The target was the LPP20 lipoprotein from Flavobacteriia.

Target sequence: MKRLYITTAIAFSVLLLAPSCKSVDQYGVEQQTPFRGSDYESSRRYFRAVGKGQSADERVARSKSDMDARTQLAGMVDVTIKEVADDYLRESAIVDRSEVMTQFQSLSRQVMNTRLADVRKLDEKVYYNSEKQQYTAFTAYEIHKNSMFDMIEDQIELKAEQNEAVVEAMKEILEQARKQSEE

Starting minibinder sequence: SFRQEVLRYLRDNEPKSAGEAIYALKQFYAQKKAAGELSEEDIDVAAEIYMQLMKIDEQGSDAWKDLISQ

Co-folded model of the target and the binder:
Amino acid sequence: MKRLYITTAIAFSVLLLAPSCKSVDQYGVEQQTPFRGSDYESSRRYFRAVGKGQSADERVARSKSDMDARTQLAGMVDVTIKEVADDYLRESAIVDRSEVMTQFQSLSRQVMNTRLADVRKLDEKVYYNSEKQQYTAFTAYEIHKNSMFDMIEDQIELKAEQNEAVVEAMKEILEQARKQSEE
Amino acid sequence: SFRQEVLRYLRDNEPKSAGEAIYALKQFYAQKKAAGELSEEDIDVAAEIYMQLMKIDEQGSDAWKDLISQ
Repeated sequence: MKRLYITTAIAFSVLLLAPSCKSVDQYGVEQQTPFRGSDYESSRRYFRAVGKGQSADERVARSKSDMDARTQLAGMVDVTIKEVADDYLRESAIVDRSEVMTQFQSLSRQVMNTRLADVRKLDEKVYYNSEKQQYTAFTAYEIHKNSMFDMIEDQIELKAEQNEAVVEAMKEILEQARKQSEE
Repeated sequence: SFRQEVLRYLRDNEPKSAGEAIYALKQFYAQKKAAGELSEEDIDVAAEIYMQLMKIDEQGSDAWKDLISQ
């Protein structure tokens, strides 16, 4: 009875380790990637991205994945602002569309550059392929959309010397973006 | 060289901080990646510049001006 139980426990432990071997098979193999599914995809309230980086040096692989993920997030913010602005400005003949978009690009750059964006690392995984002697890193990040829009709006207030019609248009665009992220 | 392409792009964006230089680097990387114009060596170069700028930004140093002027 105790001998059979001990043998069964050992065999059970070995079986539990087998899934770890499959995870190792994903090093340098592009068959499957971590951080898939809705928890790692953008949602109504969050922008989310997963970056990937490969290198013989683990620190370099992690830096590449970080750069890749943050690059994707910045692009999502820019696209969202452009889409909302285009919809709003289509109905407004009073303001110069080009000036509004130029100001938004400048403000988005300032917010993303100052690390004021509420960027949260959701997870990070590093794999090693011993045959290729190569690390593969994946980094998952998120930004709360309304926190980002709030930071951009704060920068608008700091530039109050700009054209008041442009400032008002930009504030309305951000309000519409917030409403979309809450719905 | 690809390094010089990156540094020229950063200078052309007239950054006012290490953070603005990092943003310009991300834009350049995104453009090249979308165009399929990044070799493994190019990505290594971009990541090296990125790591240097992130360190400079963390320290609050003006050293990013020297970096992008190379």

All structures and binding outcomes described here were predicted from models of the complex, and none was measured.

The first mutant changed the binder's Ile43 to Glu, in helix 3, where the isoleucine had rested against target Lys64. Relative to the starting design, it was predicted to bind better, and it became the incumbent. Glu43 formed a salt bridge with Lys64, suggesting that an acid suited this positively charged neighbour, although several nearby contacts also shifted.

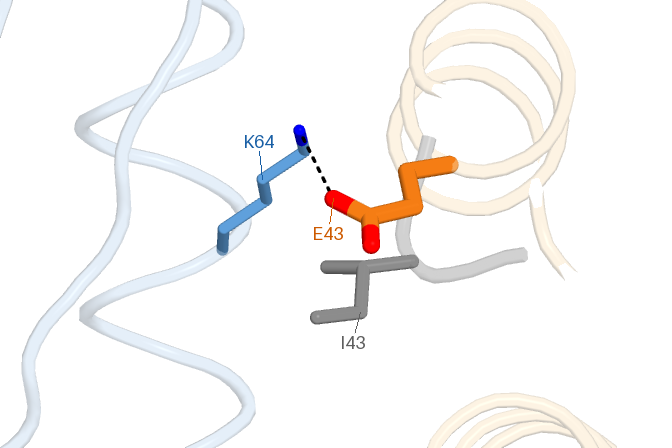
Ile43 to Glu beside target Lys64, with the old side chain in gray, the new one in orange and target residues in blue. In every panel, a dashed line is a polar contact in that particular model; the text follows the consensus of the predictions, so the two can differ.

The next mutant combined Asp57 to His, in helix 3, with Trp64 to Tyr, in helix 4. Asp57 had packed and hydrogen-bonded along target Thr114 and Arg115, whereas Trp64 had no lasting contact. Predicted affinity was lowered. His57 only grazed that stretch, Tyr64 remained uninvolved, and the binder's Ile22 and Lys26 lost target Asn113. Loosening of this edge may have been responsible.

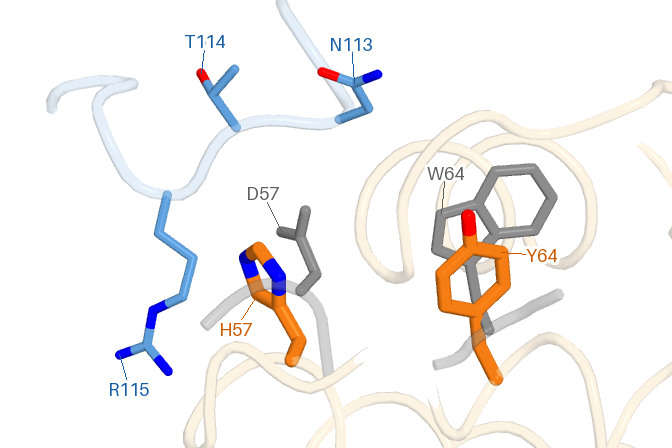
Asp57 to His and Trp64 to Tyr, with target Asn113, Thr114 and Arg115.

Tyr50, in helix 3, had hydrogen-bonded to target Asp66 and packed against Met67. Under Tyr50 to Leu, computed affinity fell sharply. The mutant could not be placed reliably on the target, perhaps because leucine lacked the reach and flat surface of the ring.

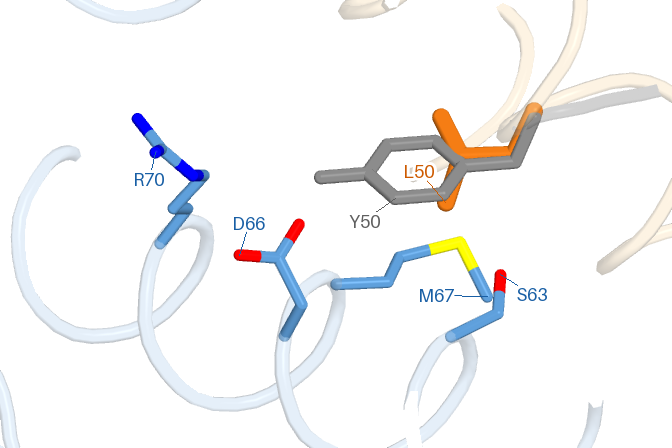
Tyr50 to Leu, overlaid on the earlier pose, with target Ser63, Asp66, Met67 and Arg70.

Glu40 to Gln was then paired with Asp57 to His. Glu40, in helix 3, had only brushed target Ser55 and Ala56, while Asp57 had held Thr114 and Arg115. The mutant was predicted to bind worse than the incumbent. Gln40 bonded to the backbone of target Gln54 and His57 lay against Leu116, but these contacts apparently did not make up for the lost bonds to Arg115.

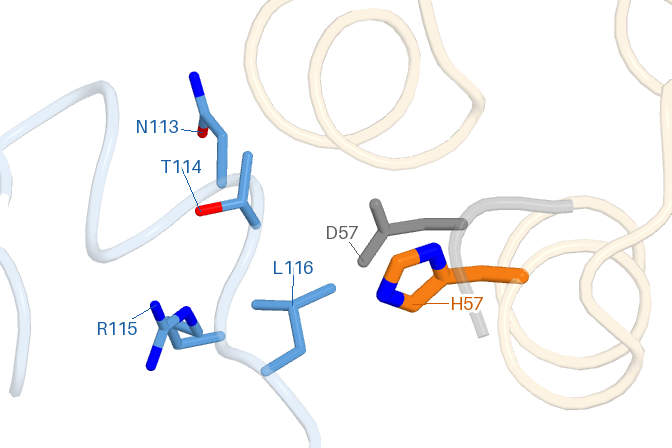
Asp57 to His, with target Asn113 through Leu116.

Asp57 to His was also made alone, replacing the same partner of target Thr114 and Arg115. Modelled affinity was lowered, so this mutation sufficed for a loss in this background. His57 bonded to the Thr114 backbone and packed on Thr114 and Leu116. As in both double mutants, however, the Arg115 bonds and the contact between binder Ile22 and target Asn113 disappeared, a plausible shared cause.

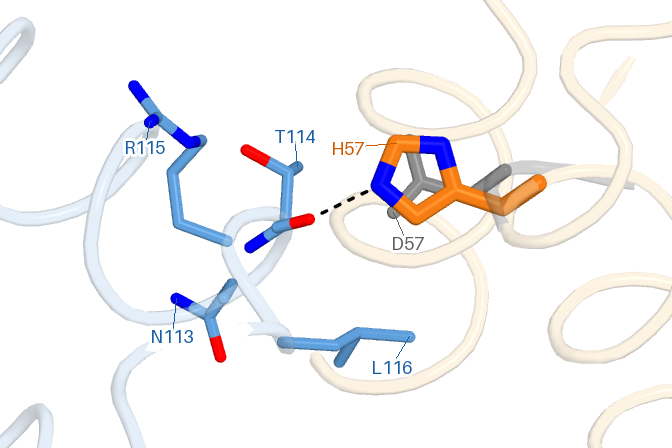
Asp57 to His alone, with target Asn113 through Leu116.

Met51, in helix 3, had lain against target Arg59 and Ser63. With Met51 to Ile, predicted affinity dropped steeply. Ile51 kept both partners, so its own contacts did not explain the loss. The binder's Met54 left target Arg70 and its Asp57 lost part of its hold, suggesting that the stiffer, β-branched side chain disturbed the seating of the helix.

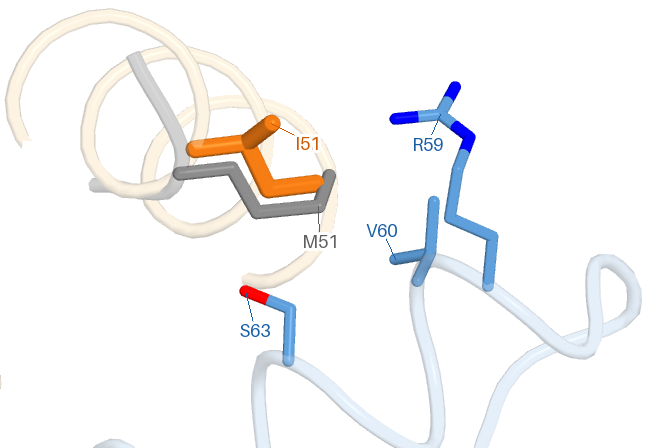
Met51 to Ile, with target Arg59, Val60 and Ser63.

Another mutant joined Lys26 to Leu, in helix 2, with Ala46 to Leu, in helix 3. Lys26 had touched target Met67 and hydrogen-bonded to Asn113, while Ala46 had made no persistent contact. The pair was predicted to bind better and became the incumbent. Both leucines packed on Met67, and Leu26 also met Arg70. The binder's Tyr23 and Tyr29 regained hydrogen bonds to target Asp78 and Asp68, respectively, although Glu43 lost its salt bridge. Better burial of the hydrophobic Met67 was a likely cause, but neither leucine could be credited separately.

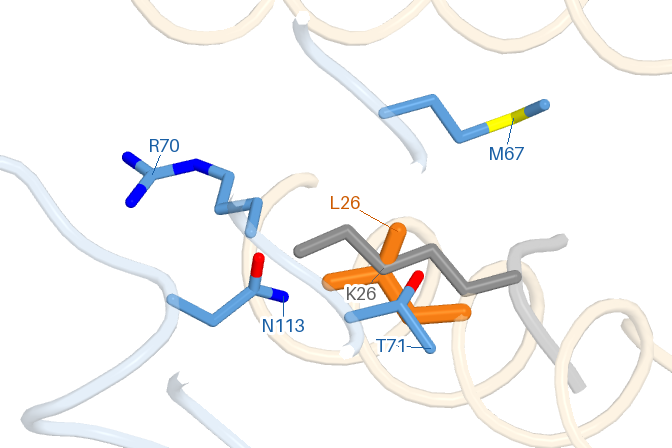
Lys26 to Leu, with target Met67, Arg70, Thr71 and Asn113.

Ala30 to Val, in helix 2, was tested with Tyr50 to Gly. Ala30 had grazed target Thr71, whereas Tyr50 now lay across Asp66, Met67 and Arg70. Predicted affinity was greatly lowered, and no dependable binding pose emerged. Glycine removed the ring and tends to destabilize helices, making it the likelier cause, though the valine was not tested alone.

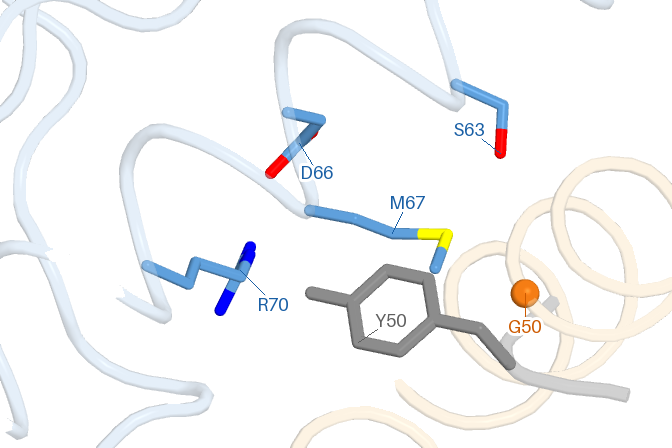
Tyr50 to Gly, with target Ser63, Asp66, Met67 and Arg70.

Tyr29, in helix 2, had packed on target Met67, Asp68 and Thr71 and hydrogen-bonded to Asp68. Under Tyr29 to Trp, modelled affinity went down. Trp29 kept Met67 and Thr71 but lost Asp68, and the binder's Leu46 left Met67. The larger ring lacked the hydroxyl and may have displaced its neighbours.

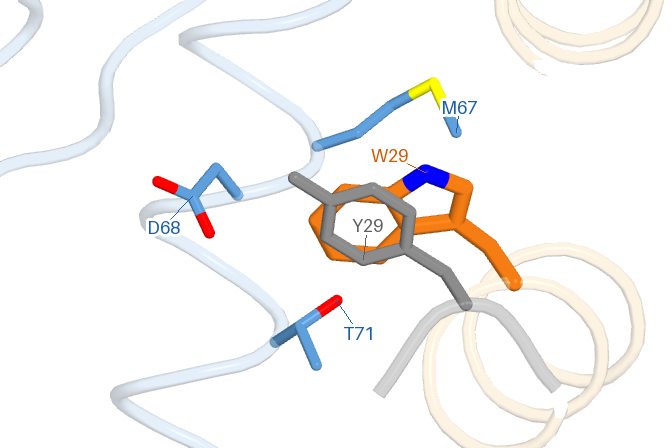
Tyr29 to Trp, with target Met67, Asp68 and Thr71.

Glu40 to Pro was combined with Leu46 to Val. Glu40 had lightly touched target Gln54, Ser55, Lys64 and Gln134, and Leu46 had packed on Met67. This mutant was expected to bind worse than the incumbent. Pro40 merely skimmed Lys64, Val46 retained Met67, and Glu43 recovered its salt bridge, but helix 2 lost several contacts. Either the smaller valine or the rigid proline could have shifted the fit.

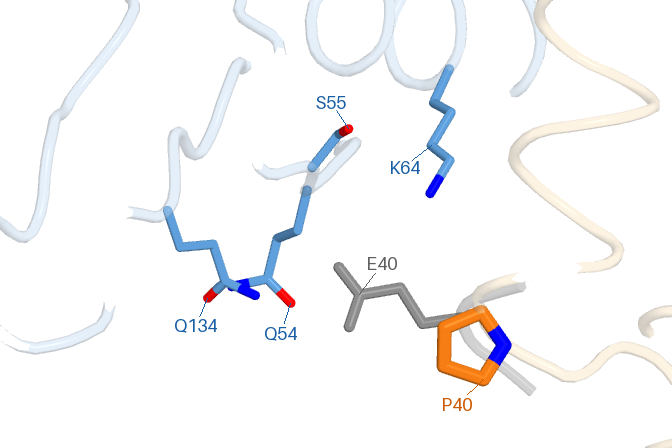
Glu40 to Pro, with target Gln54, Ser55, Lys64 and Gln134.

Leu26 to Glu replaced the side chain lying against target Met67 and Arg70. Computed affinity was lowered. Glu26 touched only Thr71 and formed no salt bridge with Arg70, suggesting that hydrophobic packing served this position better than charge.

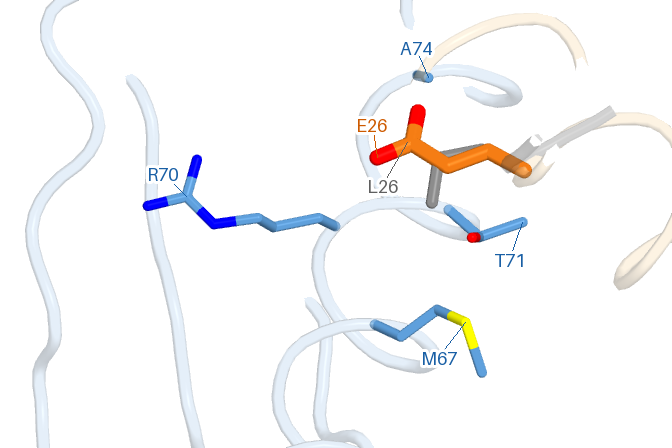
Leu26 to Glu, with target Met67, Arg70, Thr71 and Ala74.

Tyr50 to Glu exchanged the ring that spanned target Asp66, Met67 and Arg70 for an acid. Predicted affinity went down markedly. Glu50 still touched Met67 but sat close to the negative Asp66, so repulsion probably compounded the loss of the ring.

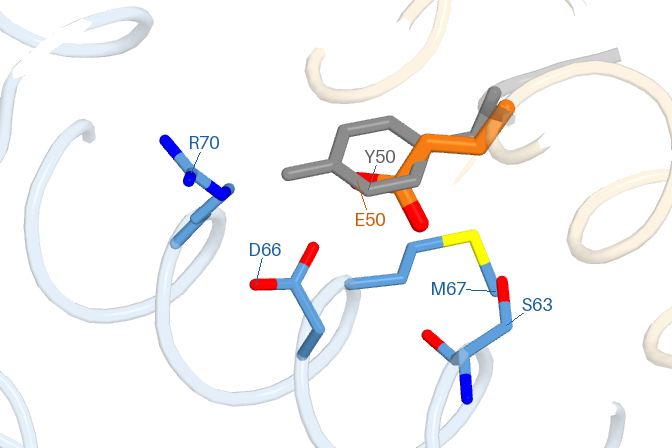
Tyr50 to Glu, with target Ser63, Asp66, Met67 and Arg70.

Glu48 to Pro, in helix 3, accompanied Tyr50 to Phe. Glu48 had formed a salt bridge with target Arg59, and the Tyr50 hydroxyl had bonded to Asp66. The mutant was predicted to bind about as well as the incumbent, which was retained. Pro48 made no lasting contact, while Phe50 preserved the packing on Asp66, Met67 and Arg70. Unless the mutations offset each other, the ring mattered more than either its hydroxyl or the Glu48 salt bridge.

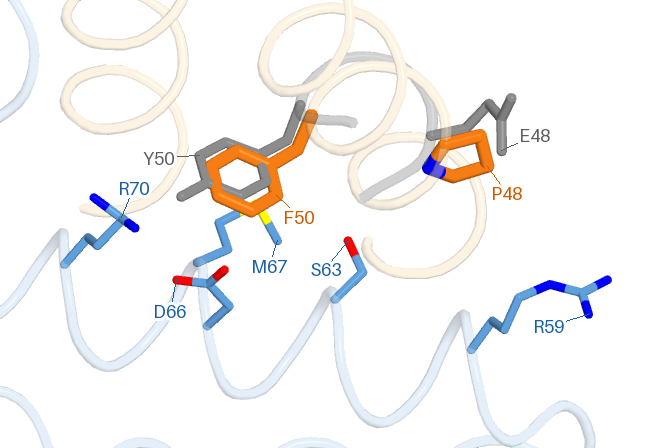
Glu48 to Pro and Tyr50 to Phe, with target Arg59, Ser63, Asp66, Met67 and Arg70.

Ala18 to His and Glu20 to Leu were introduced together in helix 2. Ala18 had made no regular contact, and Glu20 had brushed target Gln110 and Asn113. Modelled affinity was much lower, and the mutant's placement became uncertain. Such sparse original contacts did not explain the loss, which could have come from either mutation.

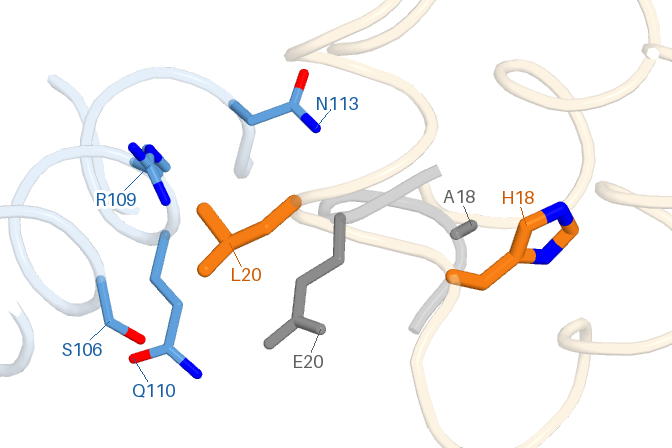
Ala18 to His and Glu20 to Leu, overlaid on the earlier pose, with target Ser106, Arg109, Gln110 and Asn113.

Glu20 to Asp shortened the same acid near target Gln110 and Asn113. Predicted affinity held roughly steady, and the mutation was not kept. Asp20 hydrogen-bonded to Asn113, but a bond at an edge presumably open to water may have offered little net gain.

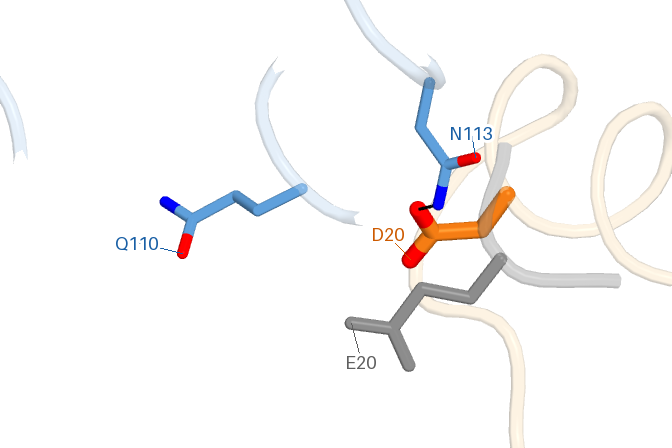
Glu20 to Asp, with target Gln110 and Asn113.

Asp57 to His was then made in the incumbent carrying Leu26 and Leu46, where Asp57 had a salt bridge and a backbone hydrogen bond with target Arg115. The mutant was predicted to bind better and became the incumbent. His57 hydrogen-bonded to target Asp118, a partner it had not reached in the earlier background. The leucines may have reseated the binder enough to bring this acid within range.

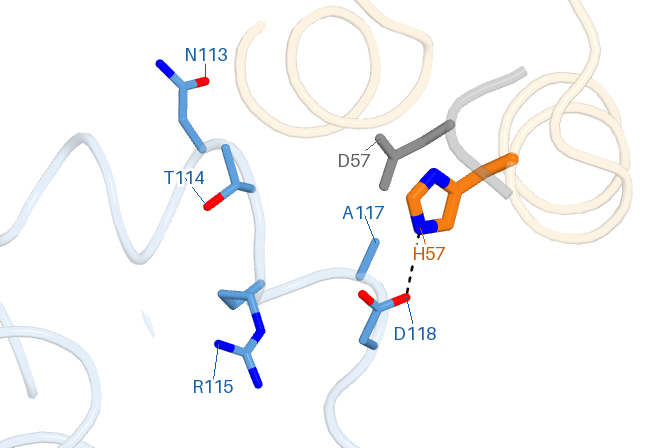
Asp57 to His, with target Asn113, Thr114, Arg115, Ala117 and Asp118.

Asp44 to Trp, in helix 3, replaced a residue that had packed on target Val60 and formed a salt bridge with Lys64. Computed affinity was lowered. Trp44 lay against the target's Val60 and Asp57, and the binder's Glu43 took over the salt bridge, but Tyr29 lost its hydrogen bond to target Asp68 and Ala47 left target Ser63. The bulky ring probably nudged the binder out of position.

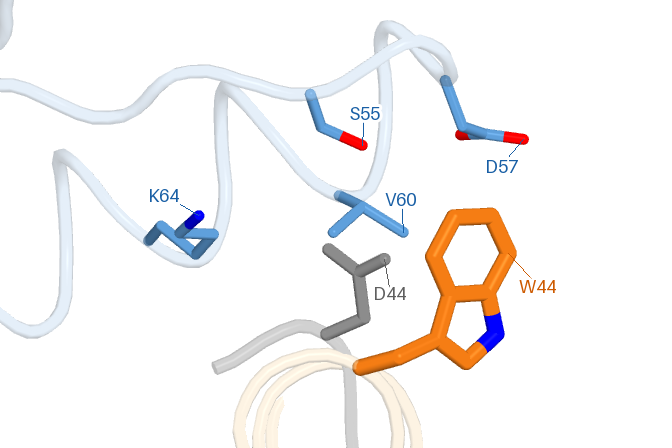
Asp44 to Trp, with the target's Ser55, Asp57, Val60 and Lys64.

The best design overall carried Lys26 to Leu, Ile43 to Glu, Ala46 to Leu and Asp57 to His. It was predicted to bind far better than the starting design, with a confidently modelled interface.

Final sequence: SFRQEVLRYLRDNEPKSAGEAIYALLQFYAQKKAAGELSEEDEDVLAEIYMQLMKIHEQGSDAWKDLISQ

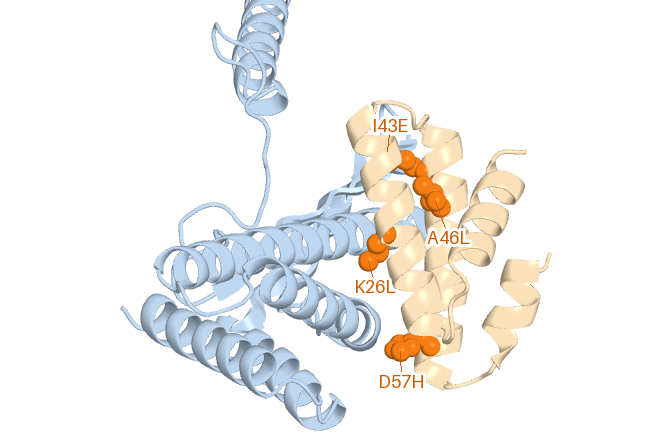
The final complex, with the target in pale blue, the binder in pale orange and the mutated side chains as orange spheres.

The predictions favored a binder whose helices 2 and 3 enclosed target Met67 with Leu26, Tyr29, Leu46 and an aromatic ring at position 50. Tyrosine, and apparently phenylalanine, served at 50, and the flexible Met51 was strongly preferred to isoleucine beside target Arg59 and Ser63. Around this core, the models favored acids at 43 and 44 near target Lys64, and the Tyr29 hydroxyl toward target Asp68, which also paired with binder Lys33. Histidine at 57 was favored only in the leucine-bearing background, where it reached target Asp118. The changes to avoid, by these predictions, were a non-aromatic residue at 50, an acid at 26, isoleucine at 51, tryptophan at 29 or 44, and the pairings of His18 with Leu20 and of Pro40 with Val46.